# Designing an antibody Fv against an iron-sulfur cluster biosynthesis family protein

The target is an iron-sulfur cluster biosynthesis family protein from an unclassified Lactococcus, or possibly one domain of it.

Target sequence (residues cited without a prefix): MRRKNMSITFDEKVSKKIMEMKSDIPTEIVLDIDHTLYDGKELIRQDCCGVTRYRIVLTNKNAIPPVFDTKIESNIGDVFFQKWALMYLDPQIKIRQNGTLIEIAGNGELIAPNIELVDFRK

Starting Fv (heavy chain H: and light chain L:, each numbered sequentially): VH: DVQLVESGGGLVQPGGSRKLSCSASGFALKDDYMHWVRQAPEKGLEWVAYIGTVRDITYYADTVKGRFTISRDDPKNTLFLQMTSLRSEDTAMYYCVRDWLDDDNEFVPFWGQGTTLTVSS VL: DIVMTQATSSVPVTPGESVSISCRSSKSLVILYGDNLFYWFLQRPGQSPQLLIYRASKRFSGVPDRFSGSGSGTAFTLTISRLEAEDVGVYYCMQDTQFPVTFGAGTKLELK

In silico complex, binder last:
């Protein structure tokens, strides 16, 4: 009946991409479902179907809006997201490279087949 | 079979301290998201505090931040609210709330019975 | 903070009538896939709150079908058809899209 502790695992290829992007800049990692995070630039919102609504956003420390009100442990640090996003995720999720695409996978299912990795730091 | 039983309320003087307890049964407390919510006499509901499942992530209402600490003891399956620097406006019924992500991935809150704290001279 | 507004604090009611209770949020409560993370609770005298409606329109298990929720975004309505005497109490709306979790001030249903 009870879900296990929540965690996110970035595979080796995605981890390297993120760590290279971070360098020495203090950085927060956000799983931005529904593209509600922005850096002051206007977002181009995706269509309603949800397939491209997930993304991983690198942002400056202390730049996370209050709507990203929970965090979950990953192998490369805490990941912030909206608590309600847990309704659409599995307890153990993997963010992994599949060919040229980055995907989110759960327990035997694909949650999102093609997500963006974006850098909102400046 | 799920049950939440709060205790530890009662009369406390302003500036005092009190630790509320919430005993959980029918589920493992460590696997769920837990809140304290309070209700002053003849008033509405006010969320107080949250504790998550990972690394004891916590959040607090501004009205209690710095004075209250939410915690849990996983072996005893018990949630706590440590309160210090109590004020008369902290007088309320305190509810423990299980913010449960069920097998259908729905957040369906489950409330305990409450324990009353009175802060008065 | 998201402000939840129940404009009506008290409604005198008679068993058998239909009653609607409104709640508005200061921000849209729409989340992924058009879902609304919005709840209705009933608190009967001397009891803890009990869940009636989740996701704005879904009845919780064991809640009679005379209770129905509707609305989306920033405006929500709970409708009780064929009200029964046991339905008196205080109805609260709540949002859980972000911290702090916030409630409406409540709407009390009282028998005339």
């Amino acid at each position: 009946m009870r879900r296990k502790n929540m965690s996110i695992t970035f595979d080796e290829k995605v981890s390297k991409k993120i760590m290279e992007m971070k360098s020495d800049i203090p950085t927060e990692i956000v799983l931005d479902i529904d593209h509600t995070l922005y850096d002051g630039k206007e977002l181009i919102r995706q269509d309603c179907c949800g397939v491209t609504r997930y993304r991983i956003v690198l942002t400056n420390k202390n730049a996370i809006p209050p709507v990203f009100d929970t965090k979950i442990e990953s192998n490369i640090g805490d990941v912030f997201f909206q608590k309600w996003a847990l309704m659409y995720l599995d307890p153990q999720i993997k963010i992994r490279q599949n060919g040229t695409l980055i995907e989110i996978a759960g327990n035997g299912e694909l949650i999102a087949p093609n997500i963006e990795l974006v850098d909102f730091r400046k | 079979d799920v049950q939440l039983v709060e205790s530890g309320g009662g009369l406390v003087q302003p500036g005092g301290s009190r630790k509320l307890s919430c005993s959980a049964s029918g589920f493992a407390l460590k696997d769920d998201y837990m809140h304290w919510v309070r209700q002053a006499p003849e008033k509405g509901l006010e969320w107080v505090a949250y504790i998550g499942t990972v690394r004891d992530i916590t959040y607090y209402a501004d009205t209690v931040k710095g004075r209250f600490t939410i915690s849990r003891d996983d072996p005893k399956n018990t949630l706590f609210l440590q309160m210090t620097s109590l004020r008369s406006e902290d007088t309320a019924m305190y509810y423990c709330v299980r913010d449960w992500l069920d097998d259908d991935n729905e957040f369906v809150p489950f409330w305990g019975q409450g324990t009353t704290l009175t802060v008065s001279s | 903070d998201i402000v939840m507004t129940q404009a009506t604090s008290s409604v005198p009611v008679t068993p058998g009538e239909s009653v609607s209770i409104s709640c508005r949020s200061s921000k849209s409560l729409v989340i992924l896939y058009g879902d609304n993370l919005f709840y209705w609770f009933l608190q009967r005298p001397g009891q803890s709150p009990q869940l009636l409606i989740y996701r704005a329109s879904k009845r919780f298990s064991g809640v009679p079908d005379r209770f129905s929720g509707s609305g989306s975004g920033t405006a929500f309505t709970l409708t009780i058809s064929r009200l029964e005497a046991e339905d008196v109490g205080v109805y609260y709306c709540m949002q859980d899209t972000q911290f702090p979790v916030t409630f409406g001030a409540g709407t009390k249903l009282e028998l005339k």

The target–binder complexes are computer models, and every binding outcome is a prediction drawn from them, not a measurement.

## Round 1

Q: How does H:Y33K/H:R55Q/L:I31T, spanning CDR-H1, CDR-H2 and CDR-L1, compare with the starting design?

A: It is far inferior by the score, and the start remains the running best. Originally H:Y33 rests against L86, L:I31 lies against W84 and Y88, and H:R55 has no steady partner. The variant cannot be placed on the target with confidence. Putting charged or polar groups at two hydrophobic contacts is a plausible cause, though no single substitution can be blamed.

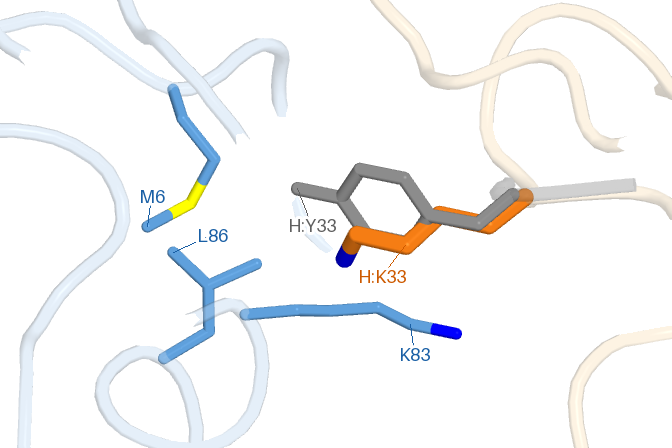
H:Y33K laid onto the earlier pose near M6, K83 and L86, with the old side chain gray, the new one orange and target residues blue. Each close-up shows one of several predicted models, with close polar atoms joined by dashes; the discussion ignores those that don't recur across predictions.

## Round 2

Q: What comes of H:Y59E/H:F107Q/L:Q98R, in CDR-H2, CDR-H3 and CDR-L3?

A: The score is about level, so the running best stands. H:F107 sits against K83, L86 and M87, whereas the glutamine hydrogen-bonds to R3 in a shifted pose. H:E59 reaches P66, where the tyrosine had no steady contact, and L:98 stays unengaged.

Elsewhere, H:Y33 and H:L101 leave L86, and H:D31 loses its backbone hydrogen bond to R2. In exchange, H:Y33 meets D69 and H:I57 meets P66. The new contacts may roughly offset the lost ones.

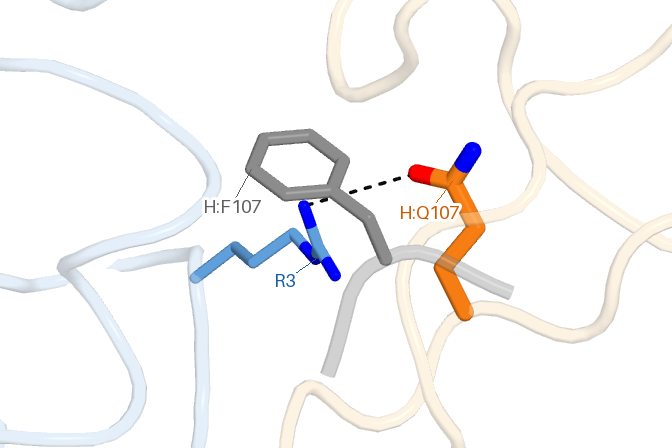
H:F107Q beside R3, with the old binder laid onto the new pose.

## Round 3

Q: What does a larger, aromatic side chain do in CDR-L1, as in L:L32F?

A: It makes little difference by the score and is not kept. The leucine contacts I33, R53, W84 and Y88, with a backbone hydrogen bond to Y88. Phenylalanine keeps the packing on I33, W84 and Y88, trades R53 for D34 and T52, and lacks that bond. The H:D31 bond to R2 and the H:Y33 contact with L86 also go. This site seems to accept a ring without rewarding the extra bulk.

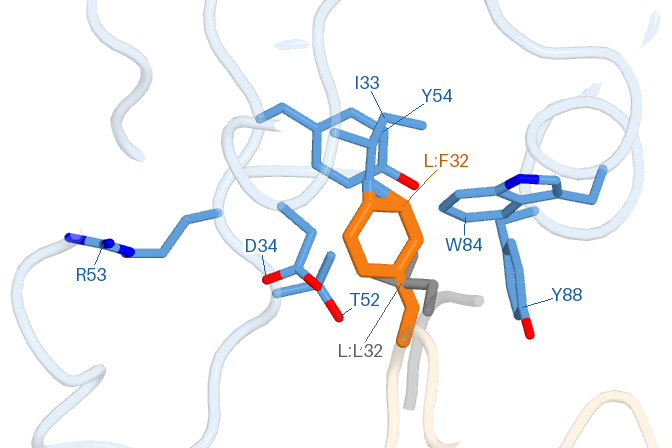
L:L32F among I33, D34, T52, R53, Y54, W84 and Y88.

## Round 4

Q: How does H:R55H in CDR-H2 fare?

A: By the score it is roughly tied with the running best, which is unchanged. Neither arginine nor histidine holds a steady target contact here, which may be why giving up a full positive charge matters little. The pose does shift, costing the H:D31 backbone bond to R2 and the H:D103 contact with M1, with no evident penalty.

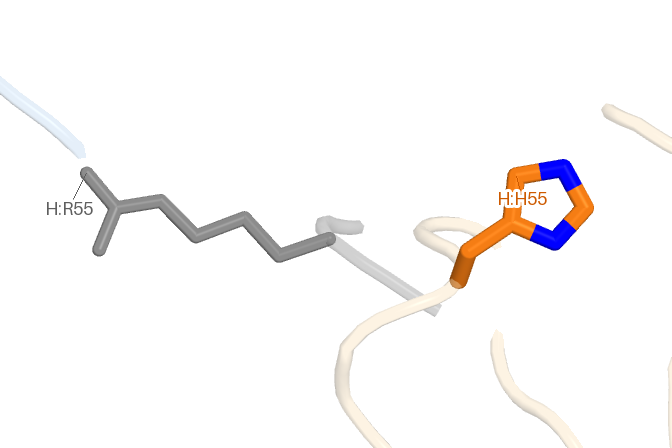
H:R55H with the old binder laid onto the new pose and no target residue near enough to draw.

## Round 5

Q: Where does H:G52A/L:D96W, in CDR-H2 and CDR-L3, leave the design?

A: The pair is superior by the score and becomes the running best. The added methyl group of H:A52 settles against D69, where glycine had no steady contact. L:D96 gives up a salt bridge with K83, and the tryptophan only grazes that lysine. The H:D31 bond to R2 and the H:D103 contact with M1 disappear.

H:Y33 leaves L86 and, in this design, hydrogen-bonds to T70 and lies against K83, while H:Y50 hydrogen-bonds to D69. A better fit along the target's D69–T70 stretch may explain the gain, but the credit belongs to the two substitutions together.

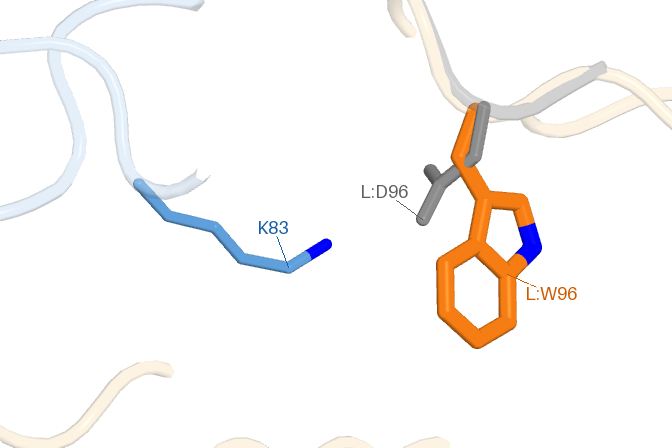
L:D96W next to K83, with the old binder laid onto the new pose.

## Round 6

Q: What happens with H:Y33R/H:E106P, in CDR-H1 and CDR-H3?

A: The result is far inferior by the score, and both substitutions are dropped. H:Y33 offers a hydrogen bond to T70 and a ring against K83, while H:E106 only brushes M87. No reliable pose emerges for the variant. Arginine could repel K83, and proline could distort CDR-H3 by restricting its backbone, but these effects cannot be separated.

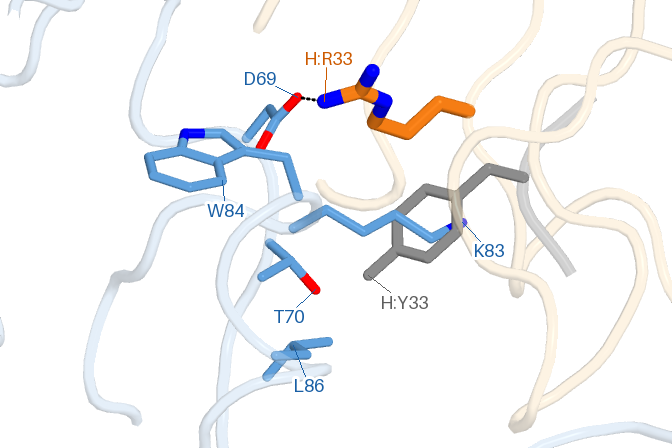
H:Y33R with D69, T70, K83, W84 and L86.

## Round 7

Q: What is the effect of adding one hydroxyl group to CDR-H3 through H:F107Y?

A: The score marks it as inferior, so phenylalanine stays. H:F107 nestles among K83, W84, L86 and M87, but the tyrosine has no steady target contact. H:D31 loses K4, and L:Y33 loses its hydrogen bond to Y54. New hydrogen bonds from H:Y59 to the V67 backbone and from the L:L32 backbone to Y88 do not compensate.

The hydroxyl probably fits poorly against this largely nonpolar helical surface. Glutamine was tolerated in round 2, but with other substitutions and a shifted pose that gave it a polar partner.

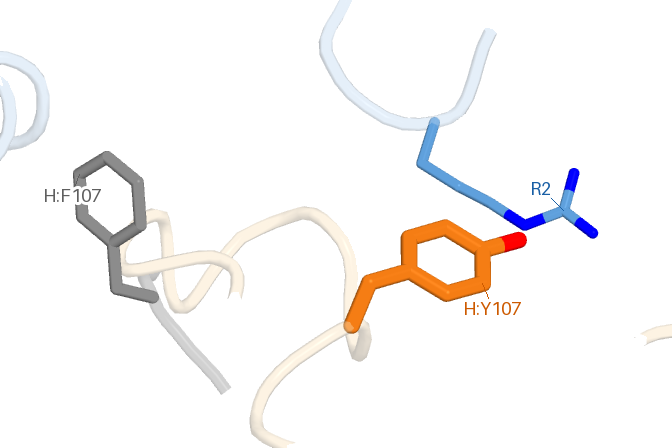
H:F107Y and R2, with the old binder laid onto the new pose.

## Round 8

Q: How does the design respond to H:Y50F/H:F107P, in CDR-H2 and CDR-H3?

A: It comes out far inferior by the score, and the round 5 design holds. H:Y50 both touches and hydrogen-bonds to D69, and phenylalanine lacks the hydroxyl for that bond. Proline removes the H:F107 ring from K83, W84, L86 and M87 and constrains the loop. The model finds no trustworthy placement, perhaps because two parts of the interface are disturbed at once.

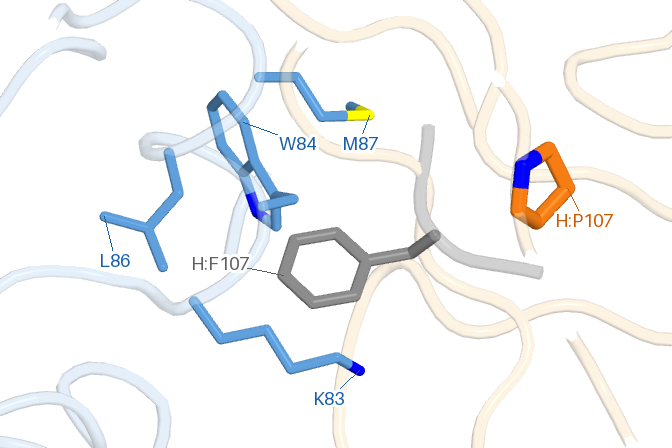
H:F107P laid onto the earlier pose near K83, W84, L86 and M87.

## Round 9

Q: What follows from H:Y33V/L:Q98P, in CDR-H1 and CDR-L3?

A: This variant is inferior by the score and is set aside. Valine cannot form the tyrosine's hydrogen bond to T70 and only skims D69 and K83. L:98 has no steady contact as either glutamine or proline. L:W96 gains packing with K83 and L:F99 with V67, but H:L101 loses M87 and L:Y33 loses its bond to Y54. The shortened H:33 side chain is the likelier cause, although an indirect effect of the proline is possible.

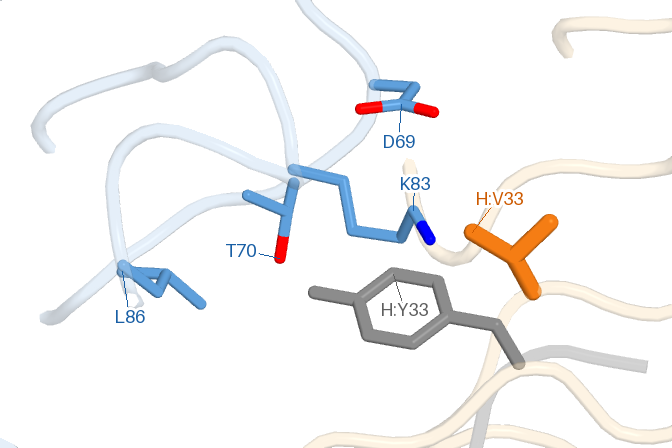
H:Y33V with D69, T70, K83 and L86.

## Round 10

Q: How does H:L101Y/L:L37N, in CDR-H3 and CDR-L1, measure up?

A: By the score it is far inferior, leaving the running best in place. H:L101 covers L86 and M87, while tyrosine retains only L86. L:L37 covers W84 and M87, while asparagine engages nothing steadily. H:F107 also comes away from L86 and M87, and H:D31 from K4. M87 thus loses several nonpolar partners together, which suggests that covering this part of the helix matters.

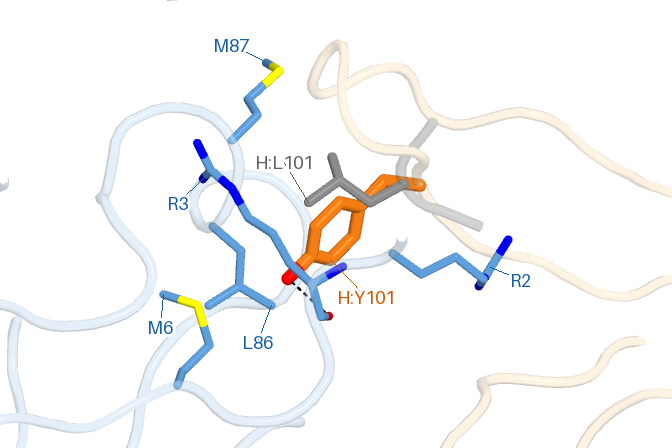
H:L101Y among R2, R3, M6, L86 and M87.

## Round 11

Q: What results from two larger rings in CDR-H1 and CDR-H2, H:Y33W/H:Y50W?

A: The score rates the pair far inferior, and neither is retained. The tyrosines hydrogen-bond to T70 and D69 and lie against K83 and D69, respectively. With the tryptophans, the binder's position is too uncertain to assign contacts. Indole is bulkier and presents its hydrogen-bond donor in a different place, so crowding and lost bonds are both plausible.

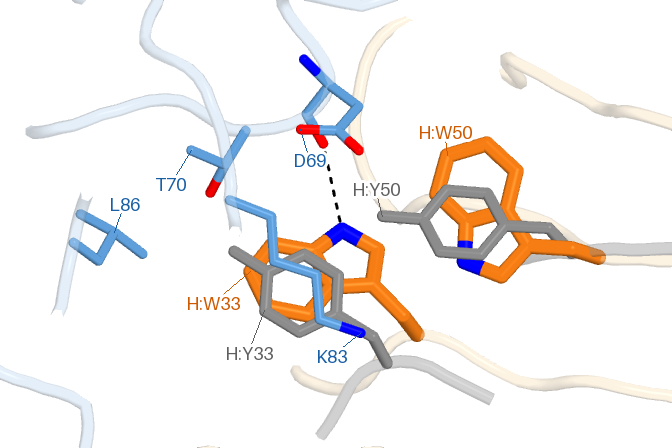
H:Y33W and H:Y50W with D69, T70, K83 and L86.

## Round 12

Q: What is the verdict on H:L101F/L:D35W/L:T97R, across CDR-H3, CDR-L1 and CDR-L3?

A: It is inferior by the score, so the round 5 design continues. H:F101 keeps the leucine's contacts with L86 and M87. L:W35 leans on M87 and Y88 in place of the aspartate's hydrogen bond to Y88. L:T97 lightly touches W84, whereas arginine lightly touches L43.

H:D103 regains M1 and the L:L32 backbone bonds to Y88, but L:Y33 loses its bond to Y54. Extra bulk may be a poor trade for those side-chain hydrogen bonds, though the contacts single out no cause.

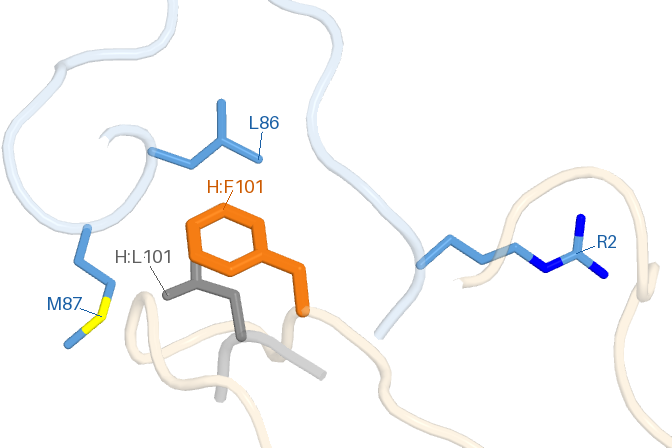
H:L101F beside R2, L86 and M87.

## Round 13

Q: How does H:N105G/H:P109M/L:L32V, in CDR-H3 and CDR-L1, turn out?

A: The trio proves superior by the score, and all three enter the running best. H:N105 rests on M87, while glycine merely brushes R2 and M87. H:109 has no steady contact before or after. The smaller L:V32 keeps I33, T52 and Y88 but lets go of W84.

The added packing appears elsewhere: L:D35 with Y88, L:R55 with M87, and L:W96 with K83. Smaller side chains and a more flexible CDR-H3 may let the light chain settle against the helix, but no substitution is tested alone.

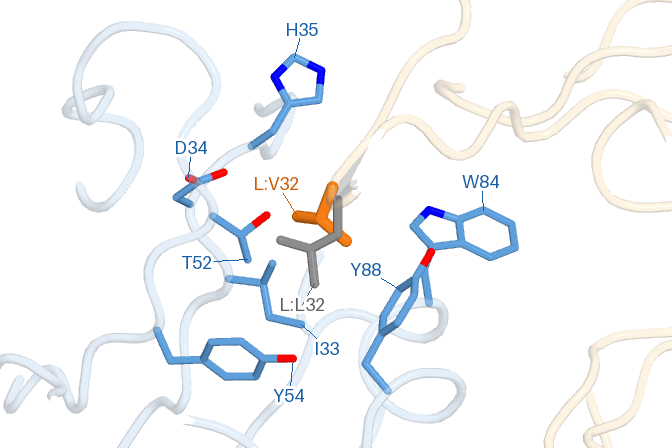
L:L32V among I33, D34, H35, T52, Y54, W84 and Y88.

## Round 14

Q: What does L:Y33W in CDR-L1 do?

A: The score is essentially unchanged, and tyrosine is retained. L:Y33 contacts T52 and Y88 and hydrogen-bonds to Y54. Tryptophan keeps Y88 and picks up I33, while giving up T52 and the bond. Its broader nonpolar face may make up the difference, which suggests that the Y54 bond is replaceable.

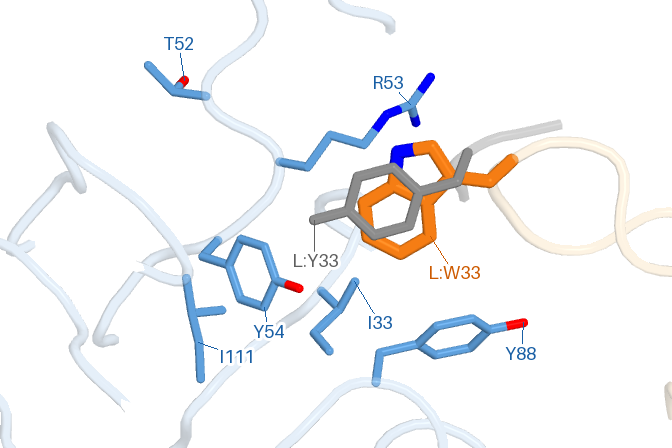
L:Y33W with I33, T52, R53, Y54, Y88 and I111.

## Round 15

Q: How does H:A28T in CDR-H1 compare with the running best?

A: It is superior by the score and is carried forward. Neither alanine nor threonine contacts the target steadily, so any effect is presumably indirect. H:D31 loses a salt bridge with K4, while H:D32 gains one with R2 and H:W100 comes to rest against R2. Threonine may adjust the loop so that it holds the target's N-terminal segment better.

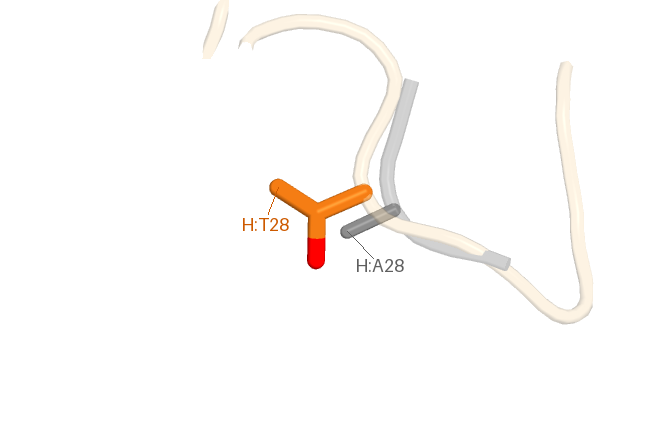
H:A28T, with no target residue close enough to be drawn.

## The resulting design

The round 15 design is the best overall. It carries H:A28T/H:G52A/H:N105G/H:P109M/L:L32V/L:D96W, is far superior to the start by the score, and has a confidently predicted interface.

Final sequence: VH: DVQLVESGGGLVQPGGSRKLSCSASGFTLKDDYMHWVRQAPEKGLEWVAYIATVRDITYYADTVKGRFTISRDDPKNTLFLQMTSLRSEDTAMYYCVRDWLDDDGEFVMFWGQGTTLTVSS VL: DIVMTQATSSVPVTPGESVSISCRSSKSLVIVYGDNLFYWFLQRPGQSPQLLIYRASKRFSGVPDRFSGSGSGTAFTLTISRLEAEDVGVYYCMQWTQFPVTFGAGTKLELK

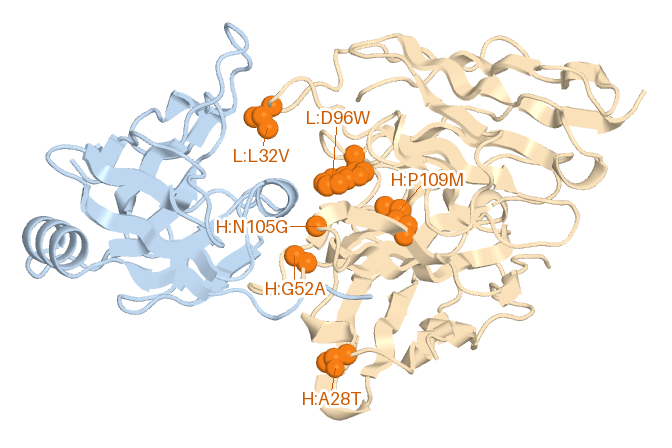
The whole final complex, with the target pale blue, the binder pale orange and the side chains that differ from the start as orange spheres.

## What this target wants from a binder

The predictions favor nonpolar cover for the helical surface formed by K83, W84, L86, M87 and Y88. H:L101, H:F107, L:I31, L:V32, L:L37 and L:W96 supply it. At its edges, H:D99 forms a salt bridge with K83 and L:D35 hydrogen-bonds to Y88. Either tyrosine or tryptophan serves at L:33.

Around D69 and T70, they favor tyrosines at H:33 and H:50, which combine a ring with a hydrogen-bonding hydroxyl, and a small alanine at H:52. H:R55 and H:Y59 add hydrogen bonds to the backbone of F68 and V67.

At the target's N-terminus, the favored design holds R2 with acidic H:D32 and aromatic H:W100, apparently helped by threonine at H:28. The CDR-H3 backbone hydrogen-bonds to M1 and R3.

The predictions argue against tyrosine at H:107, the clearest isolated loss. Variants that replace H:Y33 or H:Y50, enlarge H:L101, make L:L37 polar or put proline at H:106 or H:107 also score poorly, though each of those changes comes with other substitutions.